# Fitting a nanobody to a Nudix hydrolase domain

A glutamate sits among valines and a leucine on a helical face of the target, a Nudix hydrolase domain-containing protein, placing a negative charge in greasy surroundings. The binder is a nanobody, and both chains are numbered sequentially, with no antibody scheme.

Target: MPKQIKKVQQLDKQDFDFELFYKNLEKVSGKDYILLDPDPKQLFKKIKKSCELIKAAGGLVKNVKGNYLFIFRNKKWDLPKGKVEKDEKMKEAALREVEEECGVKILTNDEKLCKTYHVYTLGSKLVLKKTNWYSMTVKGEPKLIPQKEEGITKASWLSKLELNQVLKNTYPSIVQVMEVGGLLEDNIVVKPALHAIKKI

Starting binder: QLQLVESGGGLVQAGGSLRLSCTASGRTFVMGWFRQGPGKEREFVAVIMVYLGITYYADSVKGRFTISRDNAKNTLYLQMNSLKSEDTAVYYCAAVSPYSEFPFIFDYWGKGTRVTVSS

Co-folded model of the target and the binder:
Amino acid sequence: MPKQIKKVQQLDKQDFDFELFYKNLEKVSGKDYILLDPDPKQLFKKIKKSCELIKAAGGLVKNVKGNYLFIFRNKKWDLPKGKVEKDEKMKEAALREVEEECGVKILTNDEKLCKTYHVYTLGSKLVLKKTNWYSMTVKGEPKLIPQKEEGITKASWLSKLELNQVLKNTYPSIVQVMEVGGLLEDNIVVKPALHAIKKI
Amino acid sequence: QLQLVESGGGLVQAGGSLRLSCTASGRTFVMGWFRQGPGKEREFVAVIMVYLGITYYADSVKGRFTISRDNAKNTLYLQMNSLKSEDTAVYYCAAVSPYSEFPFIFDYWGKGTRVTVSS
Repeated sequence: MPKQIKKVQQLDKQDFDFELFYKNLEKVSGKDYILLDPDPKQLFKKIKKSCELIKAAGGLVKNVKGNYLFIFRNKKWDLPKGKVEKDEKMKEAALREVEEECGVKILTNDEKLCKTYHVYTLGSKLVLKKTNWYSMTVKGEPKLIPQKEEGITKASWLSKLELNQVLKNTYPSIVQVMEVGGLLEDNIVVKPALHAIKKI
Repeated sequence: QLQLVESGGGLVQAGGSLRLSCTASGRTFVMGWFRQGPGKEREFVAVIMVYLGITYYADSVKGRFTISRDNAKNTLYLQMNSLKSEDTAVYYCAAVSPYSEFPFIFDYWGKGTRVTVSS
């Protein structure tokens, strides 16, 4: 069994094989990894080249009660998002995907919050999904209609008191969006999880 | 621009203790301590997810070092106990901004503080 890299001291800048590294991570669970490189942005460019890049866009949607729109897909809490279509602007894609996936009409589609990165396997390929996130509002608290053909089994308006259930079962990228969006206060305490550091 | 200022380094005898501090001038998402010993490459020591309080340690320091943070002071600490000669290094504070384009890359580094452990 390959050992986890507790300390990645020096990468051979010509020969780093991220695909092999990532697939070995899937065989060994419960560890986090830190890659040390004198030029971490260049390292990330090499990682991007070893993956199929998919551009996506999504929304962090707030209603009049101050509750936030979350979806449940693949047995995890997530935010509504999807692939950017040909010739579609990122902000337009975010609005379209939120409205399609949740059956809502967006009132405001505000400034970009952040970008997130998520790596996963699709068949035999590595995919790097780069997602732009936008702050959004709706009028009132509309009924949610999850897009079941996309595997969304639940769509919910969650209050800040309900966010612990999300934090216990979501992706590290979603935790980042929640933090940037101001959903995570200094006083919110969650049992340790290895989500935010497990990914590069 | 986020600035990180370390303090607390010095000379200490083996078996002794030191506490390092790092004050950040702005919002952080992840903070950590790294070190570089004489003639060695920089290595990971400890990291904390600022908001969630989740910590991770290098095996070489686990049980001897404790990373912590005072959110009100925006200050990161490294309590170093049972120091060994192998712990001699320049210790660097590092951070990730939540607004960074690459929010898992430590883009912000302090100048470092020297720790020397004598026998």

That glutamate is target Glu179, and binder Tyr51 starts out against it. Elsewhere, binder Phe102 lies on the helix bearing target Lys41 and Phe44, and binder Tyr56 hydrogen-bonds to target Asp32 on a strand. Below, residues belong to the binder unless assigned to the target. Every structure and every effect on binding is a computational judgment, not a measurement.

## The helical patches

What does Tyr51Phe + Pro103Gln do?

Prediction: The variant is expected to bind worse and is set aside. In the start, Tyr51 lies against target Glu179, Leu184 and Ile188, and Pro103 against target Gln176. The variant cannot be placed reliably, so its contacts offer no explanation.

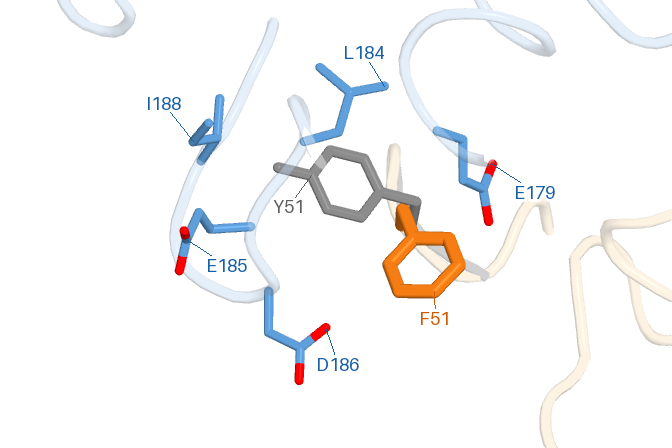
Tyr51Phe is laid onto the earlier pose near target Glu179 and Leu184, with the old side chain gray, the new one orange and target residues blue. Only one of the repeated predictions is pictured each time, with dashes for its possible hydrogen bonds; a bond that most other predictions lack is treated as absent in the text.

How does Ile54Val + Phe102Met compare with the start?

Prediction: Binding is expected to stay about the same, and the start remains the running best. The pose shifts, but methionine covers target Lys41 and Phe44 as phenylalanine does, suggesting that another hydrophobic side chain can serve here. Neither residue at 54 makes a lasting contact.

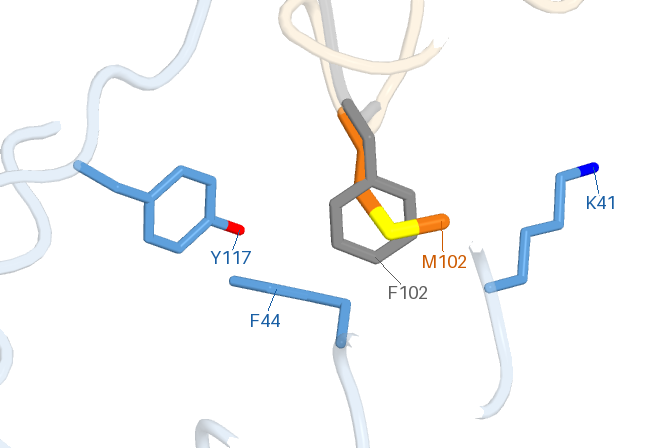
Phe102Met is shown with target Lys41, Phe44 and Tyr117.

What follows from Leu52Phe + Ile105Leu?

Prediction: The variant is predicted to bind about as well, and is not kept. In a shifted pose, Phe52 retains target Val175 and adds Pro172, while Leu105 replaces isoleucine on target Pro40. Both substitutions preserve nonpolar contacts, which may explain the tie.

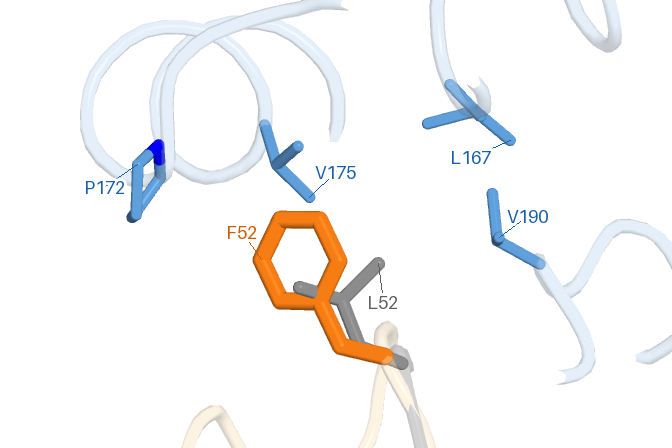
Leu52Phe appears near target Pro172 and Val175, with the old binder laid onto the new pose.

How does Pro103Ser + Phe104Tyr fare?

Prediction: This is expected to be a weaker binder, and is dropped. Pro103 contacts target Gln176 in the start, while Phe104 has no consistent partner. Removing proline may loosen the loop, but the variant's placement is too uncertain to tell.

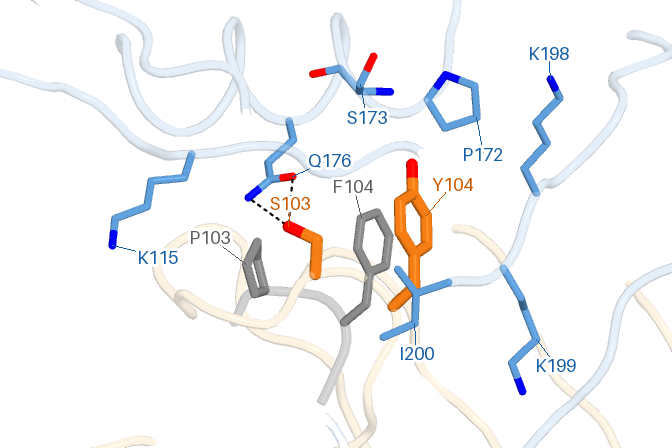
Pro103Ser + Phe104Tyr is shown near target Lys115, Pro172 and Gln176.

And Met49Tyr + Tyr56Met + Pro98Val?

Prediction: The complex is expected to be about as stable, so the start stands. As the binder repositions, Tyr49 reaches target Pro172, and Val98 rests on target Glu179 and Val180, which proline only grazes. Met56 touches target Asp32 but loses tyrosine's hydrogen bond. Gains and losses may cancel.

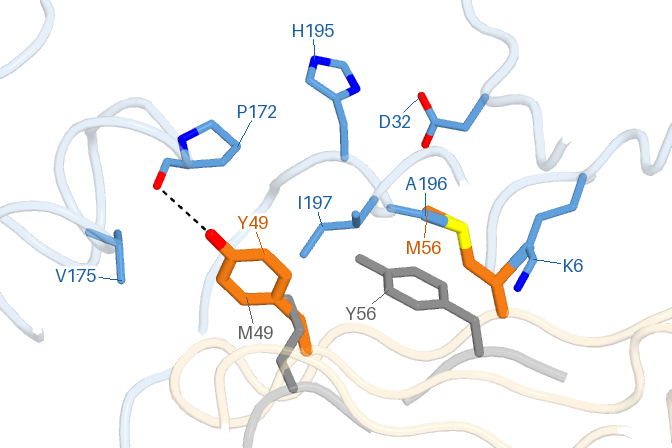
Met49Tyr + Tyr56Met is drawn with target Asp32 and Pro172.

## Around target Glu179

What happens with Phe29Leu + Thr55Tyr?

Prediction: The variant is predicted to bind far better and becomes the running best. Where Phe29 meets only target Gln176, Leu29 fits against Val175, Gln176 and Glu179, perhaps because a smaller, branched side chain nestles closer to the helix. Tyr55 just brushes target Gln4. The binder also shifts, moving Pro103 onto target Phe44 and Tyr117. Neither substitution can take the credit alone.

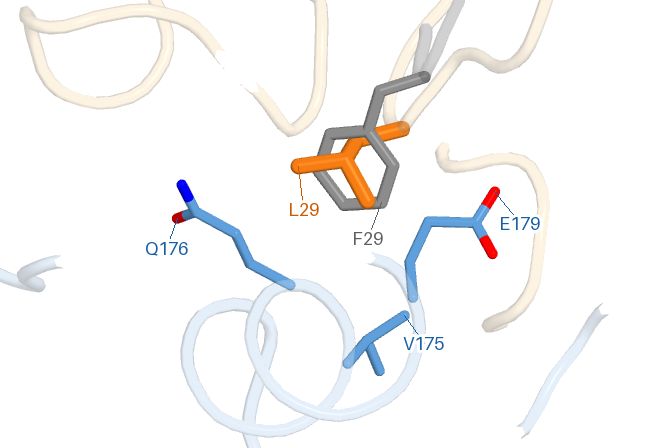
Phe29Leu is shown beside target Val175, Gln176 and Glu179.

Where does Leu29Asp + Leu52Ile + Phe102Gln lead?

Prediction: A far weaker binder is expected, so none of these is kept. In the running best, Leu29 lies against target Glu179, Leu52 on target Pro172 and Val175, and Phe102 on target Lys41 and Phe44. No dependable pose emerges for the variant, though aspartate beside glutamate could bring charge repulsion.

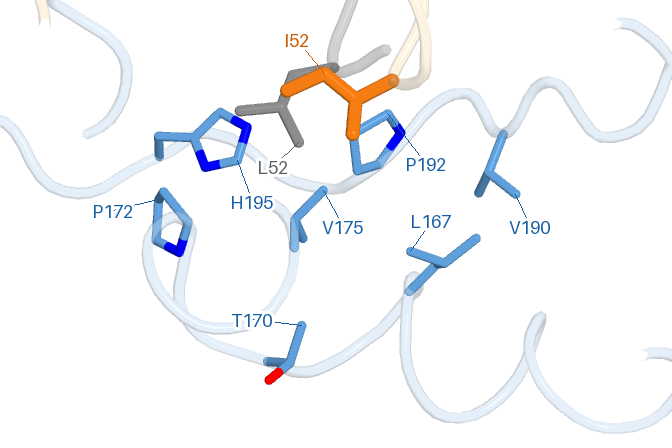
Leu52Ile is drawn near target Pro172 and Val175.

What is the effect of Leu29Asn + Tyr56Phe?

Prediction: The pair is predicted to destabilize the complex greatly and is discarded. Asn29 makes a backbone hydrogen bond to target Glu179 but gives up leucine's packing along the helix. Phe56 touches target Lys6 and Ile34, yet lacks the hydroxyl that bonds to Asp32. Arg27 also loses its salt bridge to target Glu179. Any of these losses could contribute.

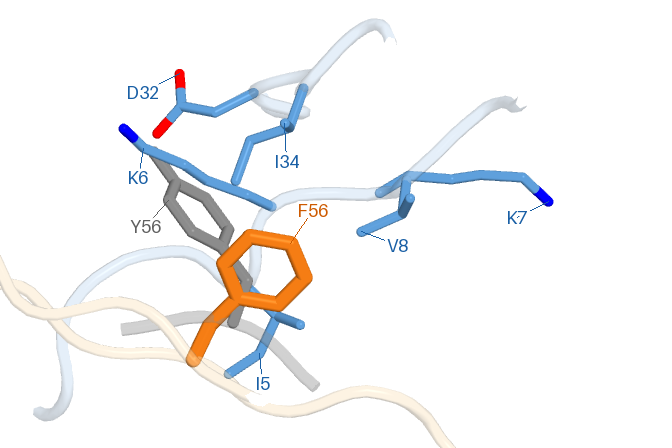
Tyr56Phe appears with target Lys6, Asp32 and Ile34.

What about Tyr51Arg + Leu52Phe + Pro103Tyr?

Prediction: It is expected to bind worse, leaving the running best unchanged. In a new pose, Arg51 replaces tyrosine's hydrogen bond to target Glu179 with a salt bridge and bonds to the target backbone. Phe52 keeps target Val175 but loses Pro172, and Tyr103 leaves target Phe44 for Thr116 and Gln176. The contacts do not readily explain the decline; added polar bonds are no guarantee of improvement.

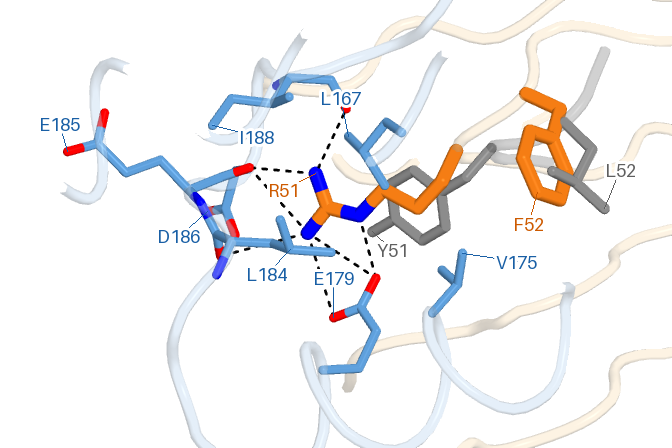
Tyr51Arg + Leu52Phe is shown with target Val175, Glu179 and Leu184.

## The strands and the helical face together

How does Val47Leu + Tyr55Thr compare?

Prediction: The variant is predicted to bind worse, so Val47 and Tyr55 stay. Either residue at 47 rests on target Ile34, and Thr55 loses only tyrosine's faint touch on target Gln4. The result hints that Tyr55 matters, but it is not isolated, and these contacts explain little.

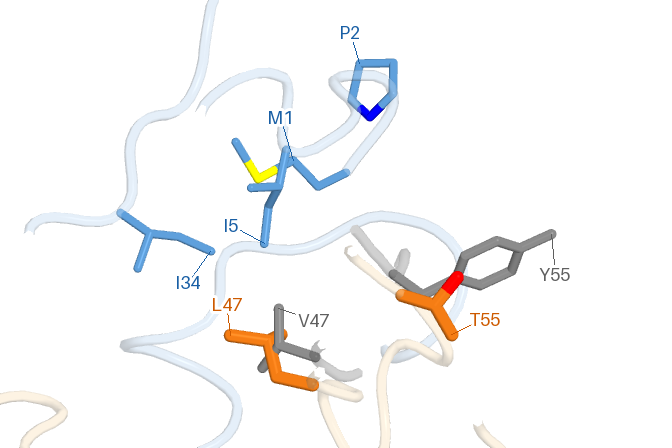
Val47Leu + Tyr55Thr is drawn near target Ile5 and Ile34.

What does Met49Arg + Tyr51Trp + Pro103Thr do?

Prediction: Together they are predicted to stabilize the complex, and all are carried forward. The pose changes, and position 49 trades contact with target Pro172 for a salt bridge to Glu179. Trp51 gives up tyrosine's bond to that glutamate and lies on target Leu184 and Glu185, while Thr103 meets target Val180. Arg27 switches its salt bridge to target Glu185. Giving each glutamate its own arginine may help.

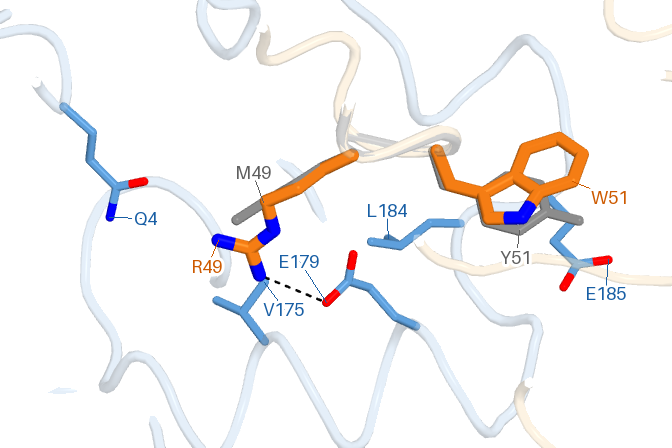
Met49Arg + Tyr51Trp appears with target Glu179, Leu184 and Glu185, the old binder laid onto the new pose.

What comes of Val30Leu + Thr103Leu?

Prediction: A stronger binder is expected, and it becomes the running best. Leu103 keeps target Val180 and adds Cys114 and Gln176, suggesting that a longer nonpolar side chain fills this patch more fully. Neither residue at 30 holds a target contact, though an indirect effect is possible. Gly53 also gains a backbone hydrogen bond with target Gln4.

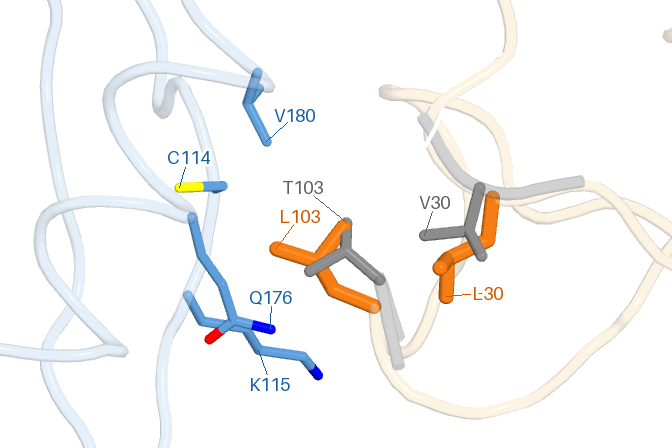
Val30Leu + Thr103Leu is shown with target Cys114, Gln176 and Val180.

And Arg27Asn + Tyr55Phe + Asp107Gly?

Prediction: These are predicted to destabilize the complex and are not kept. Asn27 loses arginine's salt bridge to target Glu185 and its bond to the backbone of target Val180. Phe55 preserves tyrosine's packing and backbone bonds, and Gly107 sheds only a glancing contact with target Lys41. The lost arginine seems the likeliest cause.

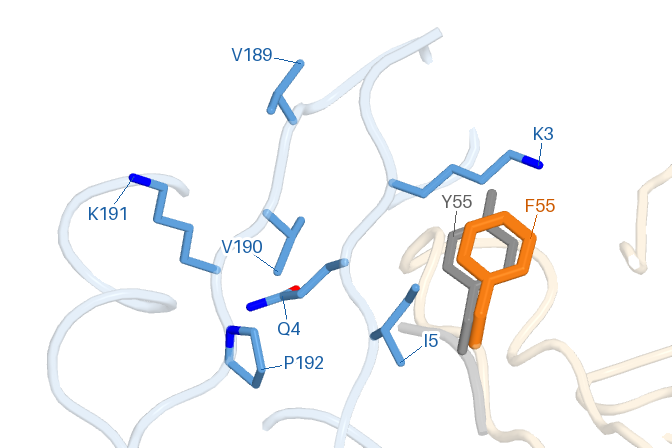
Tyr55Phe is drawn beside target Lys3, Gln4 and Ile5.

How does Tyr56Gly + Ile105Pro fare?

Prediction: The variant is expected to bind far worse, and the running best holds. Tyr56 covers target Lys6 and Val8 and bonds to Asp32, while Ile105 sits on target Pro40 and Lys41. Neither replacement keeps a lasting contact, and the binder moves, probably because two separate footholds disappear at once.

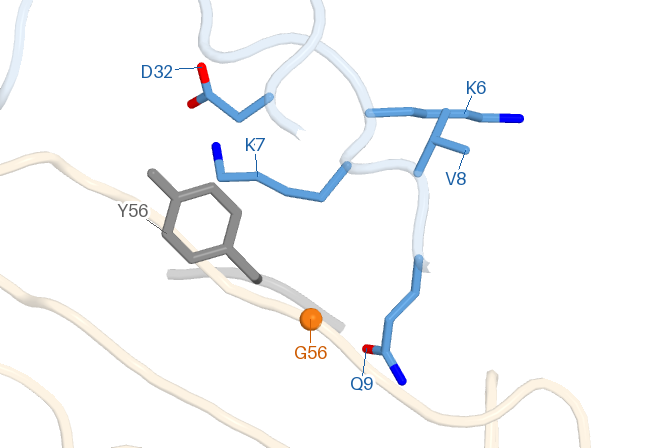
Tyr56Gly is shown with target Lys6, Val8 and Asp32.

What happens with Leu29Asp + Arg49Lys?

Prediction: This is expected to be a far weaker binder, and is set aside. In a shifted pose, Asp29 only grazes target Glu179, where leucine packs against both it and Val180. Lys49 keeps the positive charge but not the salt bridge. A new acid beside a glutamate that has lost its arginine partner plausibly accounts for the drop.

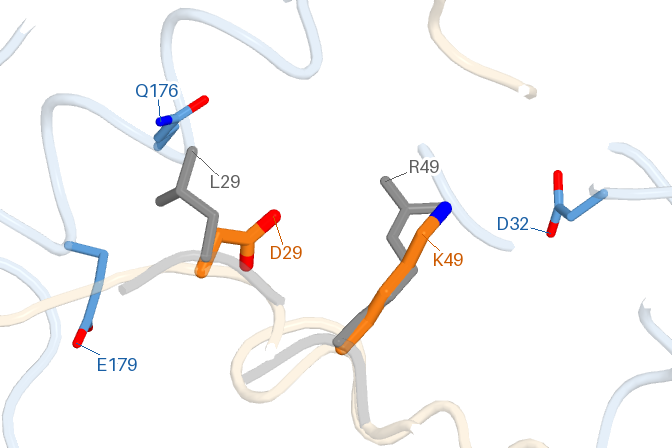
Leu29Asp + Arg49Lys appears near target Gln176 and Glu179, with the old binder laid onto the new pose.

## The whole interface

The overall best is the start with Phe29Leu + Val30Leu + Met49Arg + Tyr51Trp + Thr55Tyr + Pro103Leu. It is predicted to bind far better than the start, with a confidently modelled interface.

Final binder: QLQLVESGGGLVQAGGSLRLSCTASGRTLLMGWFRQGPGKEREFVAVIRVWLGIYYYADSVKGRFTISRDNAKNTLYLQMNSLKSEDTAVYYCAAVSPYSEFLFIFDYWGKGTRVTVSS

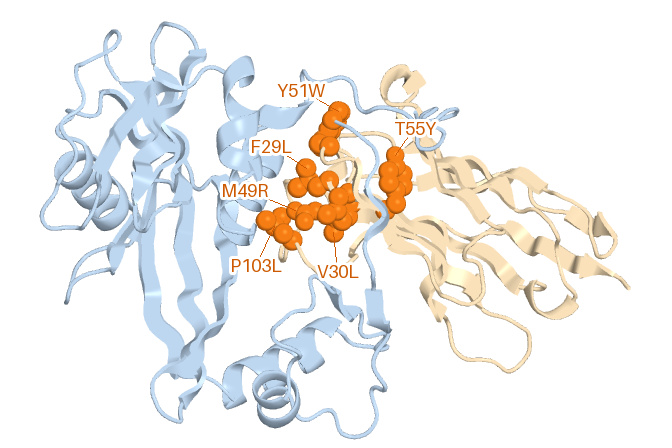
The final complex shows the target in pale blue and the binder in pale orange, with side chains that differ from the start as orange spheres.

Around target Glu179, the predictions favor nonpolar packing flanked by positive charge: leucines at 29, 52 and 103, tryptophan at 51, and arginines at 49 and 27 for target Glu179 and Glu185. Along the target's strands, they favor an aromatic residue at 55, whose backbone pairs with target Gln4 and Lys6, and tyrosine at 56 for target Asp32. Hydrophobic side chains at 102, 104 and 105 cover the helix bearing target Pro40, Lys41 and Phe44.

Because the substitutions come in groups, these preferences are inferences. The predictions argue most against variants that put aspartate or asparagine at 29 or strip the contacts at 56 and 105, and they also disfavor those that give up either arginine.